The target is a HEPN AbiU2-like domain-containing protein from Microbacteriaceae, possibly a single domain of a longer chain. Its site is a mostly helical surface where hydrophobic side chains lie beside charged ones. The binder is a nanobody of 115 residues, numbered sequentially along the chain with no antibody scheme applied.

Target sequence: MSGYLDSHSVSAEYVFWQRDEEEVRAYLVSTNKGMGAWFDQEWEEAEDHANEIFDPDYHGADLPAVLFEKSVGVYPSDYFWQLSSATIKDACTLYEVFLEQMANAVLIRSQARLANLSTEDSWSWSQCELFFRHYIEVEVRPEKIRAVLWIRNKLTHLRDQLRTDAGKAEFEAHMTTLDISGPPTPDETELGLIEHRAYIDSAMQLTQLQTLRVLDVIRDHIGVVALAAFSFDYGRSTTEYLTALRNRSPIRIPDFPSQKLITFVDPS

Starting nanobody: QVQLQESGGGLVQAGGSLRLSCAVSGITFSKTNVYWYRQAPGKQRELVAIIASDGRTAYADSAKGRFTISRDNTKNTVYLQMDNLKPEDTAVYYCNADYSLSNYWGQGTQVTVSS

Computed backbone of the complex, before any changes:
Amino acid sequence: MSGYLDSHSVSAEYVFWQRDEEEVRAYLVSTNKGMGAWFDQEWEEAEDHANEIFDPDYHGADLPAVLFEKSVGVYPSDYFWQLSSATIKDACTLYEVFLEQMANAVLIRSQARLANLSTEDSWSWSQCELFFRHYIEVEVRPEKIRAVLWIRNKLTHLRDQLRTDAGKAEFEAHMTTLDISGPPTPDETELGLIEHRAYIDSAMQLTQLQTLRVLDVIRDHIGVVALAAFSFDYGRSTTEYLTALRNRSPIRIPDFPSQKLITFVDPS
Amino acid sequence: QVQLQESGGGLVQAGGSLRLSCAVSGITFSKTNVYWYRQAPGKQRELVAIIASDGRTAYADSAKGRFTISRDNTKNTVYLQMDNLKPEDTAVYYCNADYSLSNYWGQGTQVTVSS
């Protein structure tokens, strides 16, 4: 049982998103194993060196970590930070692209007027929220997605703020919202993710399992959006759902050209 | 009006090849995604291949490496080249276009693969 929609409920936009997301997910797992194996090797060397030179008059319990940093160039607790940041950034970007492609697909399938909307224009989050809330009746940034986006921003550009007491408290509130810290399932255990052993529970970063589960949060919600938008199933492409889209009042989507009213053309 | 017309089905021995065509009319073909589905007796319809309006393609696992979807925008036609056919590929094959709110499916074309 996968967390992806089955074949009779999908559109091209969902299928292409899934292909790209599976690659991001596979990259996380494969890169984790390579980095984890190299981390274990370098950590063992740092421990061996520390054992050779340790002097309680001059060194603390953190000597292996200090030696690791001197050799590797990063402190052990920061080792996986960039992998998590890149993974979450890519997954969030794929969700944004999915929303734009899905909105355009709904317009095309519904024979809506496209004069006010260009497929070359970027959709803002506010524009996506307005379109999907009004026409599709689905939220594209529910609480868990907002938490993911907050974390992405902090991991990508503002990670020093996560190291403060205030940043740590705010991070933990979003982690509570996400509910991704429980023990691994059997399927997750089978993946064989390697966690860096020196600082697995650092509040300043996600574990590798938590990073994977952020991908699951996004994937689960994309399924909700995709099902709400439409599915390809024989007999449903002409259904009450598509007719109901046509009956929605036109709305203005901000910051588009002067003919921004989206209207649905009656079938002739 | 939108019309989809499948052709190219038939009886073929295992290991053989067939090329299905789906002629599409009554829509702006260059903006349309086209799908191939199949349905074997007693089974639910399943997705086989997708070709997007921009030319990107995707395949079901059962089709990867054996089937190739393509489009010719000058002829408003989508093709499904099916190679190394197996008896389990026996089904009615349908094309579908995601352009309109109407149910635009072709009539289907029978593919029968003998062992």

All structures and outcomes here come from computation, and none has experimental backing. Each step mutates the parent sequence, meaning the best nanobody so far, and is compared against it.

In the starting model, the binder's CDR1 residues Asn33 and Tyr35 hydrogen-bond to target Glu13 and the backbone of target Ala12, respectively. CDR2 gathers around target Val15 and Phe16, with a backbone hydrogen bond to target Arg19. In CDR3, Asp98 and Leu101 lie against target Arg109, although Asp98 is also close to the like charge of target Glu13.

In step 1, p.Arg56Phe + p.Asn103Asp + p.Tyr104Arg may render the nanobody less potent at binding than the parent sequence, according to the prediction. In the parent, CDR2 Arg56 rests on target Phe16, CDR3 Asn103 grazes target Tyr234, and Tyr104 has no consistent partner. The variant cannot be placed reliably. An aromatic ring might seem a natural neighbour for Phe16, but its effect cannot be separated from the charge changes in CDR3.

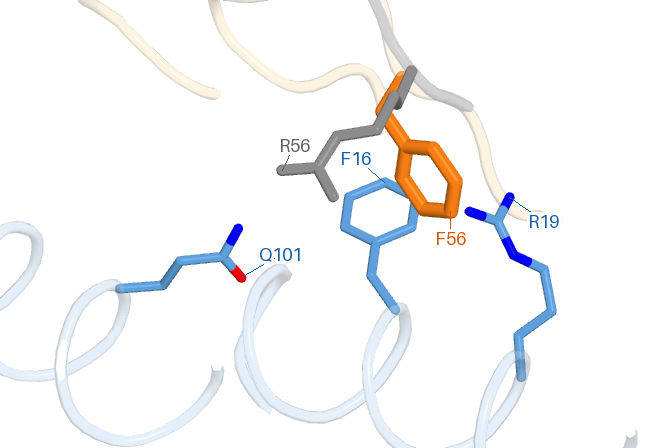
Close-up of p.Arg56Phe laid onto the parent's pose near target Phe16, Arg19 and Gln101, with the old side chain gray, the new one orange and target residues blue. Only one of the repeated predictions is pictured each time, with dashes for its possible hydrogen bonds; a bond that most other predictions lack is treated as absent in the text.

In step 2, the p.Tyr35Arg + p.Tyr99Trp + p.Leu101Asp variant is predicted to associate less readily than the parent sequence. Binder Tyr35 sits against target Ser11 and Ala12, Tyr99 brushes target Arg109 and Gln111, and Leu101 leans on target Arg109 and Leu242. No dependable pose emerges after mutation. Putting charges in place of the packing residues Tyr35 and Leu101 is a plausible cost, since charged groups are expensive to take out of water.

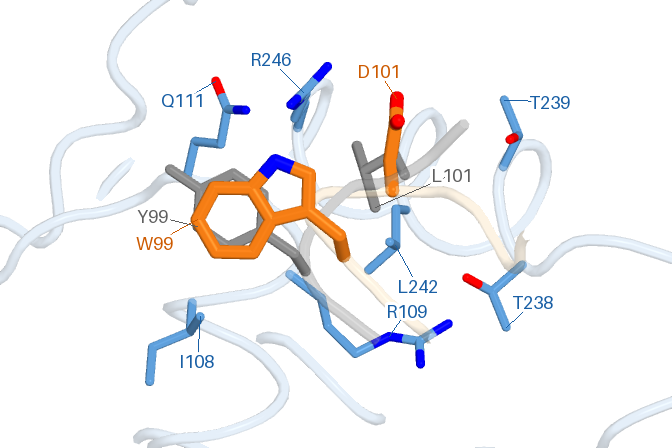
Close-up of p.Leu101Asp and p.Tyr99Trp with target Arg109, Gln111 and Leu242.

In step 3, assuming the binder acquires p.Asn103Phe, the complex is expected to be less stable. CDR3 Asn103 only skims target Tyr234, and a phenyl ring could in principle stack there. Instead, the model fails to settle on a binding mode. So faint an original contact does not explain the loss.

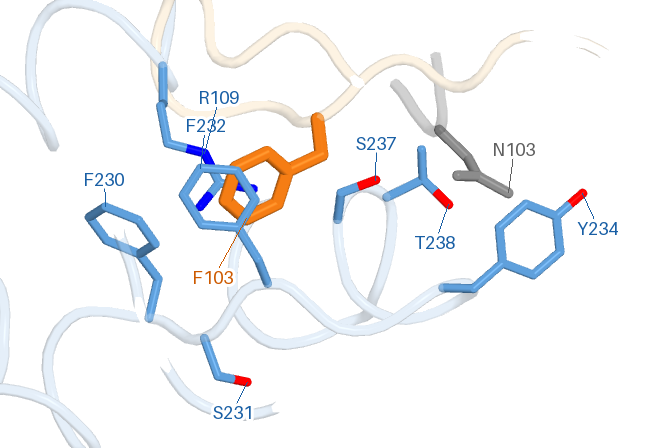
Close-up of p.Asn103Phe laid onto the parent's pose near target Arg109, Phe232 and Tyr234.

In step 4, what p.Arg56Ala + p.Tyr99Arg + p.Asn103Asp does, basically, is reduce predicted binding. Alanine removes most of the binder side chain that covers target Phe16, while arginine at 99 brings a positive charge toward target Arg109. Either could hurt, as could Asp103, and the pose is too uncertain to distinguish them. The starting nanobody remains the parent sequence.

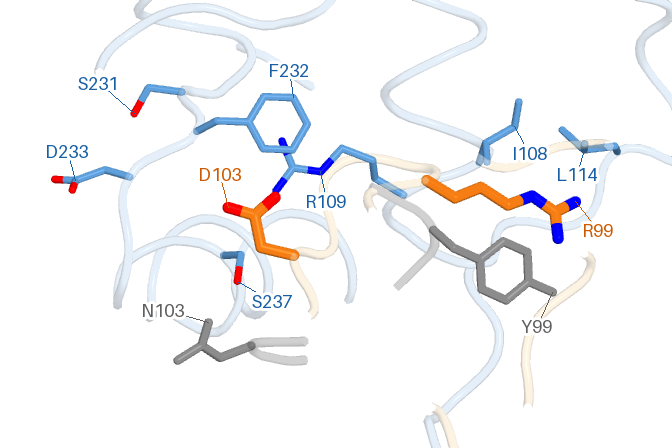
Close-up of p.Tyr99Arg and p.Asn103Asp laid onto the parent's pose near target Ile108, Arg109 and Asp233.

In step 5, p.Lys31Leu + p.Asn33Trp + p.Ser53Phe may render the nanobody far more potent at binding, by the model's estimate. Binder Lys31 hardly reaches target Ile108 and Ser53 has no stable contact, whereas CDR1 Leu31 and CDR2 Phe53 both close onto that isoleucine. Trp33 keeps a hydrogen bond to target Glu13, as Asn33 had, and trades contact with target Ala12 for a broad fit against Glu13, Ala105, Ile108 and Arg109.

The pose shifts as well. Binder Tyr35 gives up its hold on target Ser11 and Ala12, while Arg56 gains a salt bridge to target Glu13 and both touches and hydrogen-bonds to target Gln101. Burying the hydrophobic patch around Ile108 probably drives the gain, though the credit belongs to the set. All three mutations enter the parent sequence.

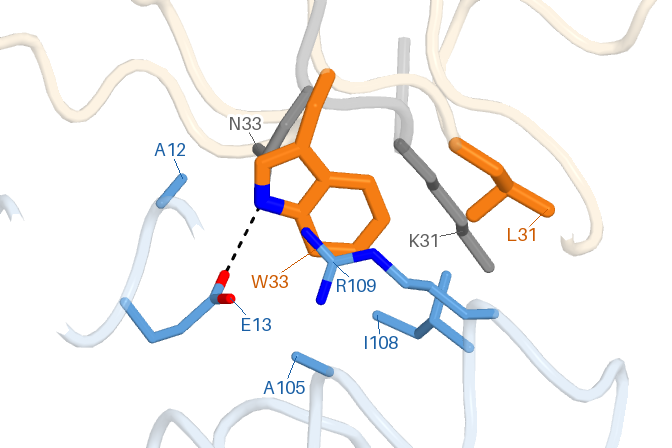
Close-up of p.Asn33Trp and p.Lys31Leu with target Glu13, Ala105, Ile108 and Arg109.

In step 6, the p.Ala58Lys + p.Ser100Thr + p.Leu101Ile variant is predicted to associate much less readily than the new parent. Binder Ala58 adjoins target Phe16, and Ser100 hydrogen-bonds to target Gln111. Leu101 nestles against target Arg109, Leu242 and Arg246, its backbone bonded to target Thr239. The variant has no trustworthy pose. Lysine may be unwelcome beside the phenyl ring, or the beta-branched threonine and isoleucine may constrain CDR3.

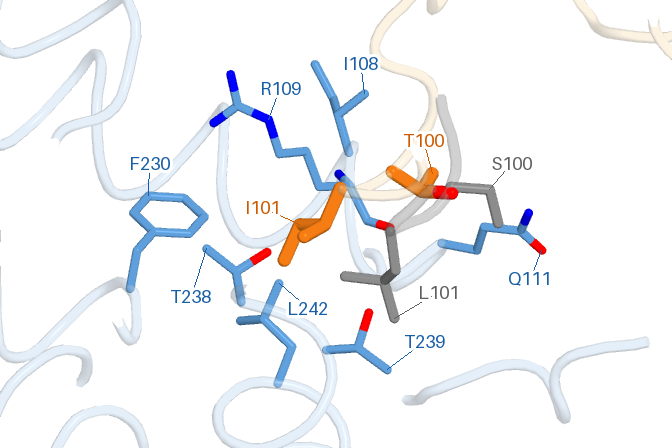
Close-up of p.Leu101Ile and p.Ser100Thr laid onto the parent's pose near target Arg109, Gln111, Thr239 and Leu242.

In step 7, assuming the binder acquires p.Asp98Glu, the modelled complex will be more stable. CDR3 Asp98 already forms a salt bridge with target Arg109. Glu98 preserves it, lies along the arginine, and also reaches target Tyr234 for packing and a hydrogen bond. The charge is unchanged, so the extra methylene and the reach it provides are the likely benefit. The mutation is carried forward.

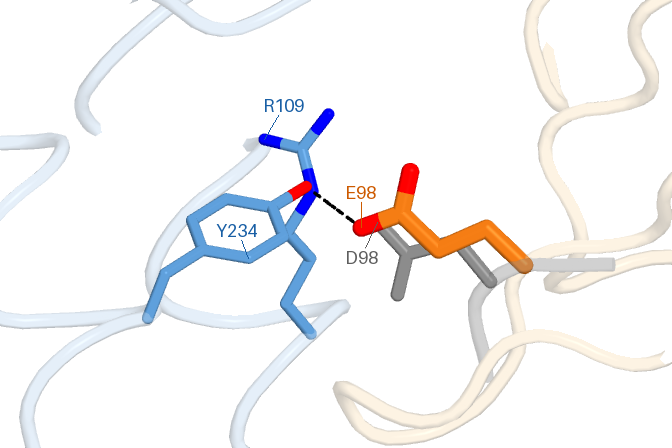
Close-up of p.Asp98Glu with target Arg109 and Tyr234.

In step 8, what p.Trp33Ala does, basically, is sharply reduce predicted binding. The binder's indole spans target Glu13, Ala105, Ile108 and Arg109 while donating a hydrogen bond to the glutamate. A methyl group can do neither job, and the nanobody no longer docks convincingly. Because this mutation is made alone, it supports position 33 as an anchor.

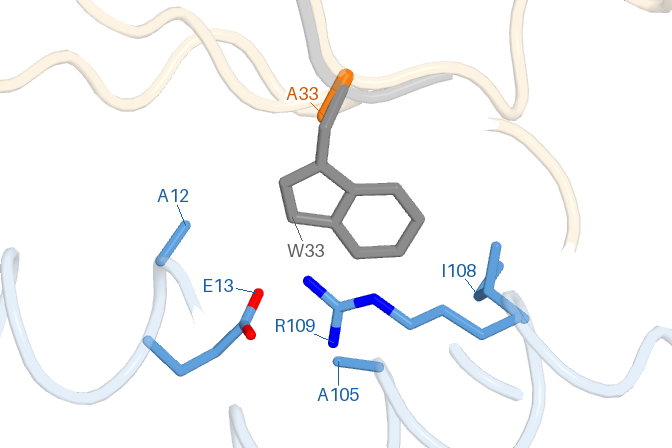
Close-up of p.Trp33Ala laid onto the parent's pose near target Glu13, Ala105, Ile108 and Arg109.

In step 9, p.Ala52Val may render the nanobody far less potent at binding in the model. CDR2 Val52 still meets target Phe16, as alanine does, but the pose moves. Binder Ile50 loses Phe16, and Glu98 loses both its packing and its hydrogen bond with target Tyr234, while Leu101 picks up target Leu242. Position 52 appears to have little spare room, so that even modest bulk disturbs distant contacts.

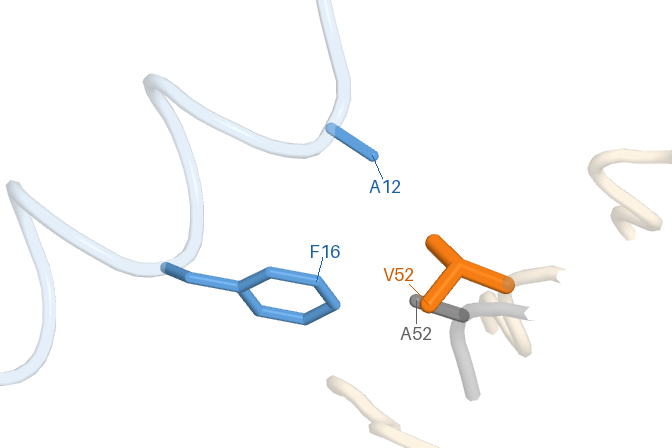
Close-up of p.Ala52Val with target Ala12 and Phe16.

In step 10, the p.Leu31Phe + p.Phe53Tyr + p.Glu98Gly variant is computed to associate far less readily than the parent sequence. Binder Leu31 and Phe53 cover target Ile108, and Glu98 ties target Arg109 to Tyr234. The variant adopts a different pose in which none of the new residues keeps a lasting contact. Glycine necessarily removes the salt bridge, which makes it a suspect, but the larger ring at 31 could also contribute.

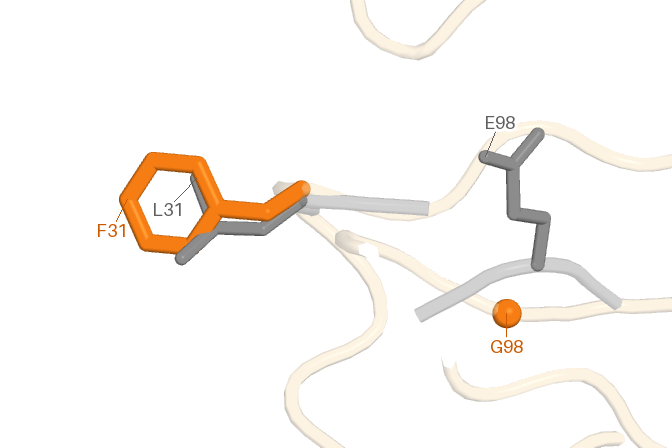
Close-up of p.Glu98Gly and p.Leu31Phe, with the old binder laid onto the new pose and no target residue near enough to draw.

In step 11, assuming the binder acquires p.Trp33Tyr + p.Phe53Tyr + p.Tyr59Phe, the complex is predicted to be about as stable as before. Tyr33 retains the hydrogen bond to target Glu13 and contacts target Ala12, Glu13 and Arg109, without tryptophan's reach to Ala105 and Ile108. Tyr53 still covers target Ile108, and binder position 59 stays out of contact. With a shift in pose, Glu98 lets go of target Tyr234 and Leu101 of target Asp233.

The contacts do not explain why these losses cost so little, but an aromatic hydrogen-bond donor seems to suffice at 33 in this combination. The result also makes Tyr53 an unlikely sole cause of the decline in step 10. The parent sequence is retained.

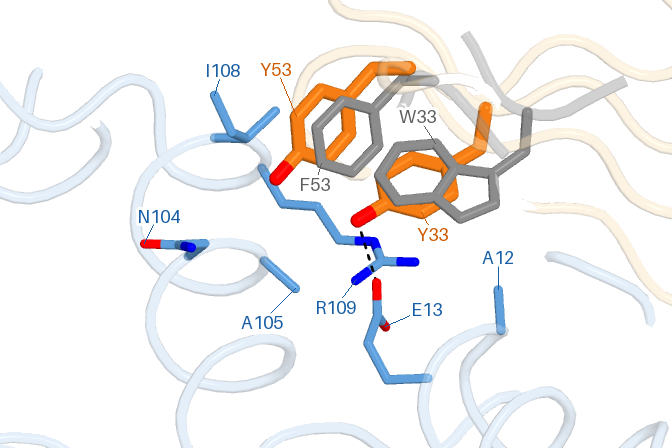
Close-up of p.Trp33Tyr and p.Phe53Tyr with target Ala12, Glu13, Ile108 and Arg109.

In step 12, what p.Ile50Phe + p.Ala52Arg + p.Thr57Arg does, basically, is cut predicted binding severely. Binder Ile50 fits against target Ala12, Val15 and Phe16, with Ala52 also on Phe16 and Thr57 at its fringe. Every replacement is larger, and no credible pose results. Crowding of CDR2 is a reasonable inference, in line with valine at 52, though no single mutation is isolated.

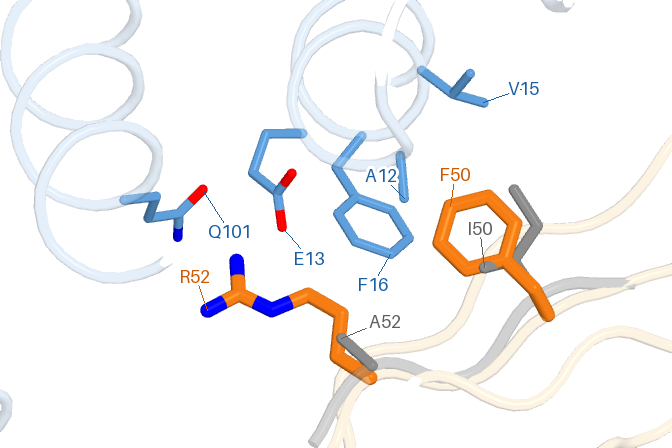
Close-up of p.Ile50Phe and p.Ala52Arg laid onto the parent's pose near target Ala12, Val15 and Phe16.

In step 13, p.Ala58Asp may render the nanobody much less potent at binding, as modelled. The methyl of binder Ala58 touches target Phe16, and with aspartate the placement becomes unreliable. Target Arg19 is nearby but evidently offers no rescue. Together with lysine in step 6, this suggests that the position tolerates added size or charge poorly.

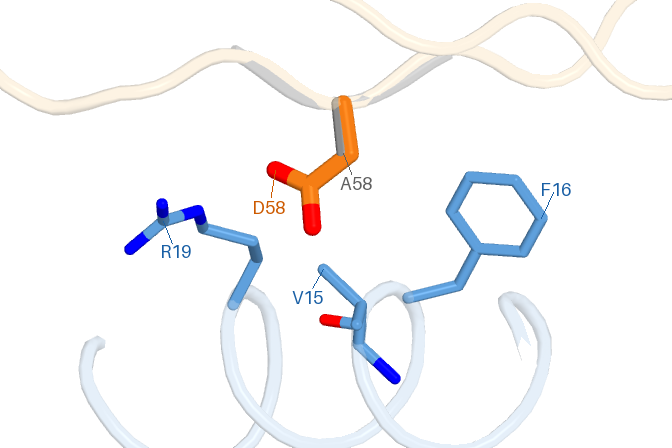
Close-up of p.Ala58Asp laid onto the parent's pose near target Val15, Phe16 and Arg19.

In step 14, the p.Arg56Trp + p.Thr57Val + p.Tyr99His variant is expected to associate far less readily than the parent sequence. Binder Arg56 pairs with target Glu13, hydrogen-bonds to target Gln101 and lies against target Phe16, whereas Thr57 and Tyr99 are only marginally involved. The variant yields no well-defined complex. Tryptophan cannot supply the positive charge, so losing arginine is the likeliest cause, although it is not tested alone.

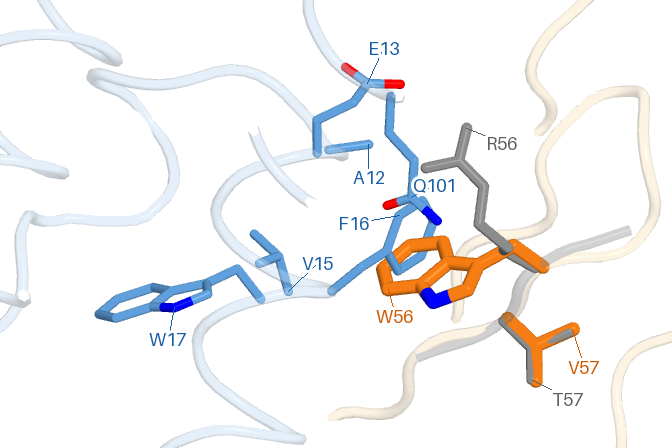
Close-up of p.Arg56Trp and p.Thr57Val laid onto the parent's pose near target Glu13, Phe16 and Gln101.

In step 15, assuming the binder acquires p.Ala52Arg + p.Tyr59Phe + p.Ser100Leu, the predicted complex will be far less stable. Binder Ala52 abuts target Phe16, Ser100 rests on target Gln111, and Tyr59 has no regular partner. The variant's pose is unresolved. Phe59 is tolerated in step 11, so suspicion falls on renewed crowding at 52, or on leucine replacing a small polar residue.

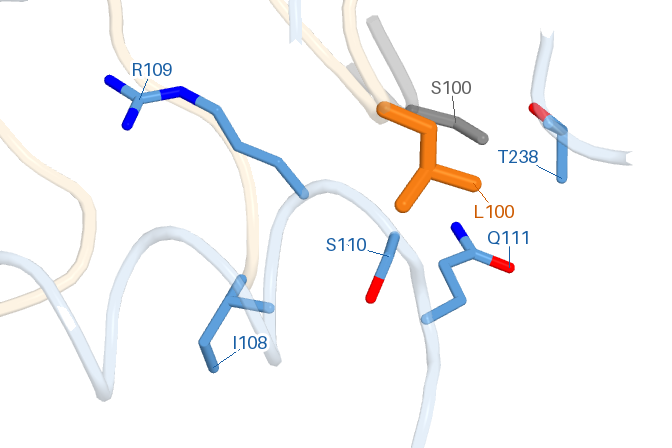
Close-up of p.Ser100Leu laid onto the parent's pose near target Arg109, Ser110 and Gln111.

In step 16, what p.Tyr35Glu does, basically, is greatly reduce computed binding. CDR1 Tyr35 now makes only glancing contact with target Ala12 and Arg109, yet glutamate leaves the nanobody without a convincing pose. Those contacts alone do not account for it. The ring may support neighbouring binder residues, or a charge may be poorly accommodated here, which would also fit arginine in step 2.

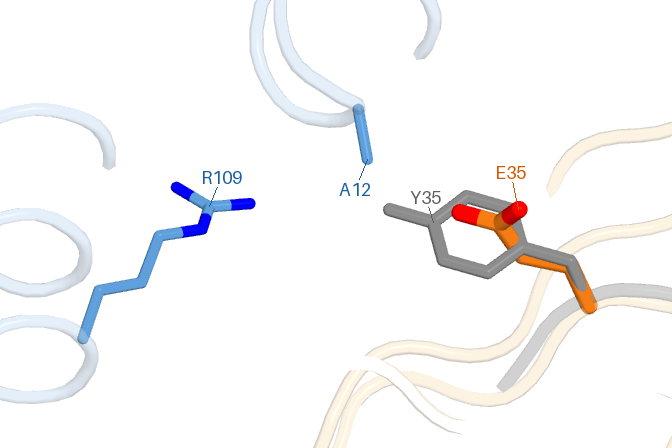
Close-up of p.Tyr35Glu laid onto the parent's pose near target Ala12 and Arg109.

The best design overall is the step 7 nanobody, carrying p.Lys31Leu + p.Asn33Trp + p.Ser53Phe + p.Asp98Glu. Its interface is modelled with confidence, and it is predicted to bind far better than the start.

Final sequence: QVQLQESGGGLVQAGGSLRLSCAVSGITFSLTWVYWYRQAPGKQRELVAIIAFDGRTAYADSAKGRFTISRDNTKNTVYLQMDNLKPEDTAVYYCNAEYSLSNYWGQGTQVTVSS

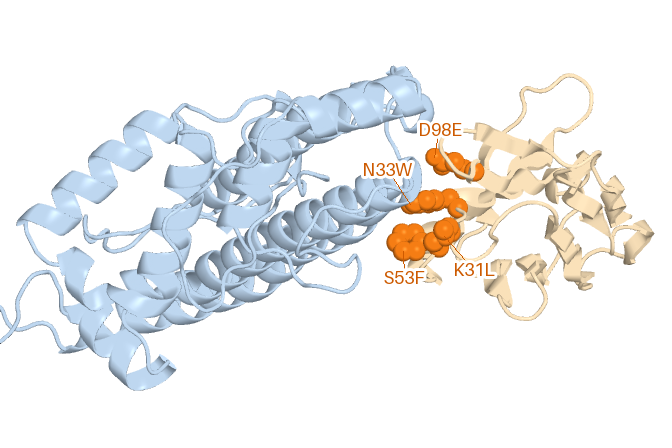
The whole final complex, with the target pale blue, the binder pale orange and the side chains that differ from the start as orange spheres.

Against this target, the predictions favor hydrophobic cover for Ile108, supplied by binder Leu31 and Phe53, beside an aromatic residue at 33 that can hydrogen-bond to target Glu13. Tryptophan serves there, and tyrosines at 33 and 53 fare comparably in the combination tried. The target's charges are best met by arginine at binder position 56, reaching Glu13 and Gln101, and glutamate at 98, reaching Arg109 and Tyr234.

Around target Phe16, the predictions favor keeping binder Ile50 and small alanines at 52 and 58. Binder Ser100 and Leu101 complete the edge at target Gln111, Arg109 and Asp233, although they are only ever changed alongside other residues. The changes to avoid are added bulk at 52, charge at 35 or 58, loss of the ring at 33, and combinations that strip the charge from 56 or 98.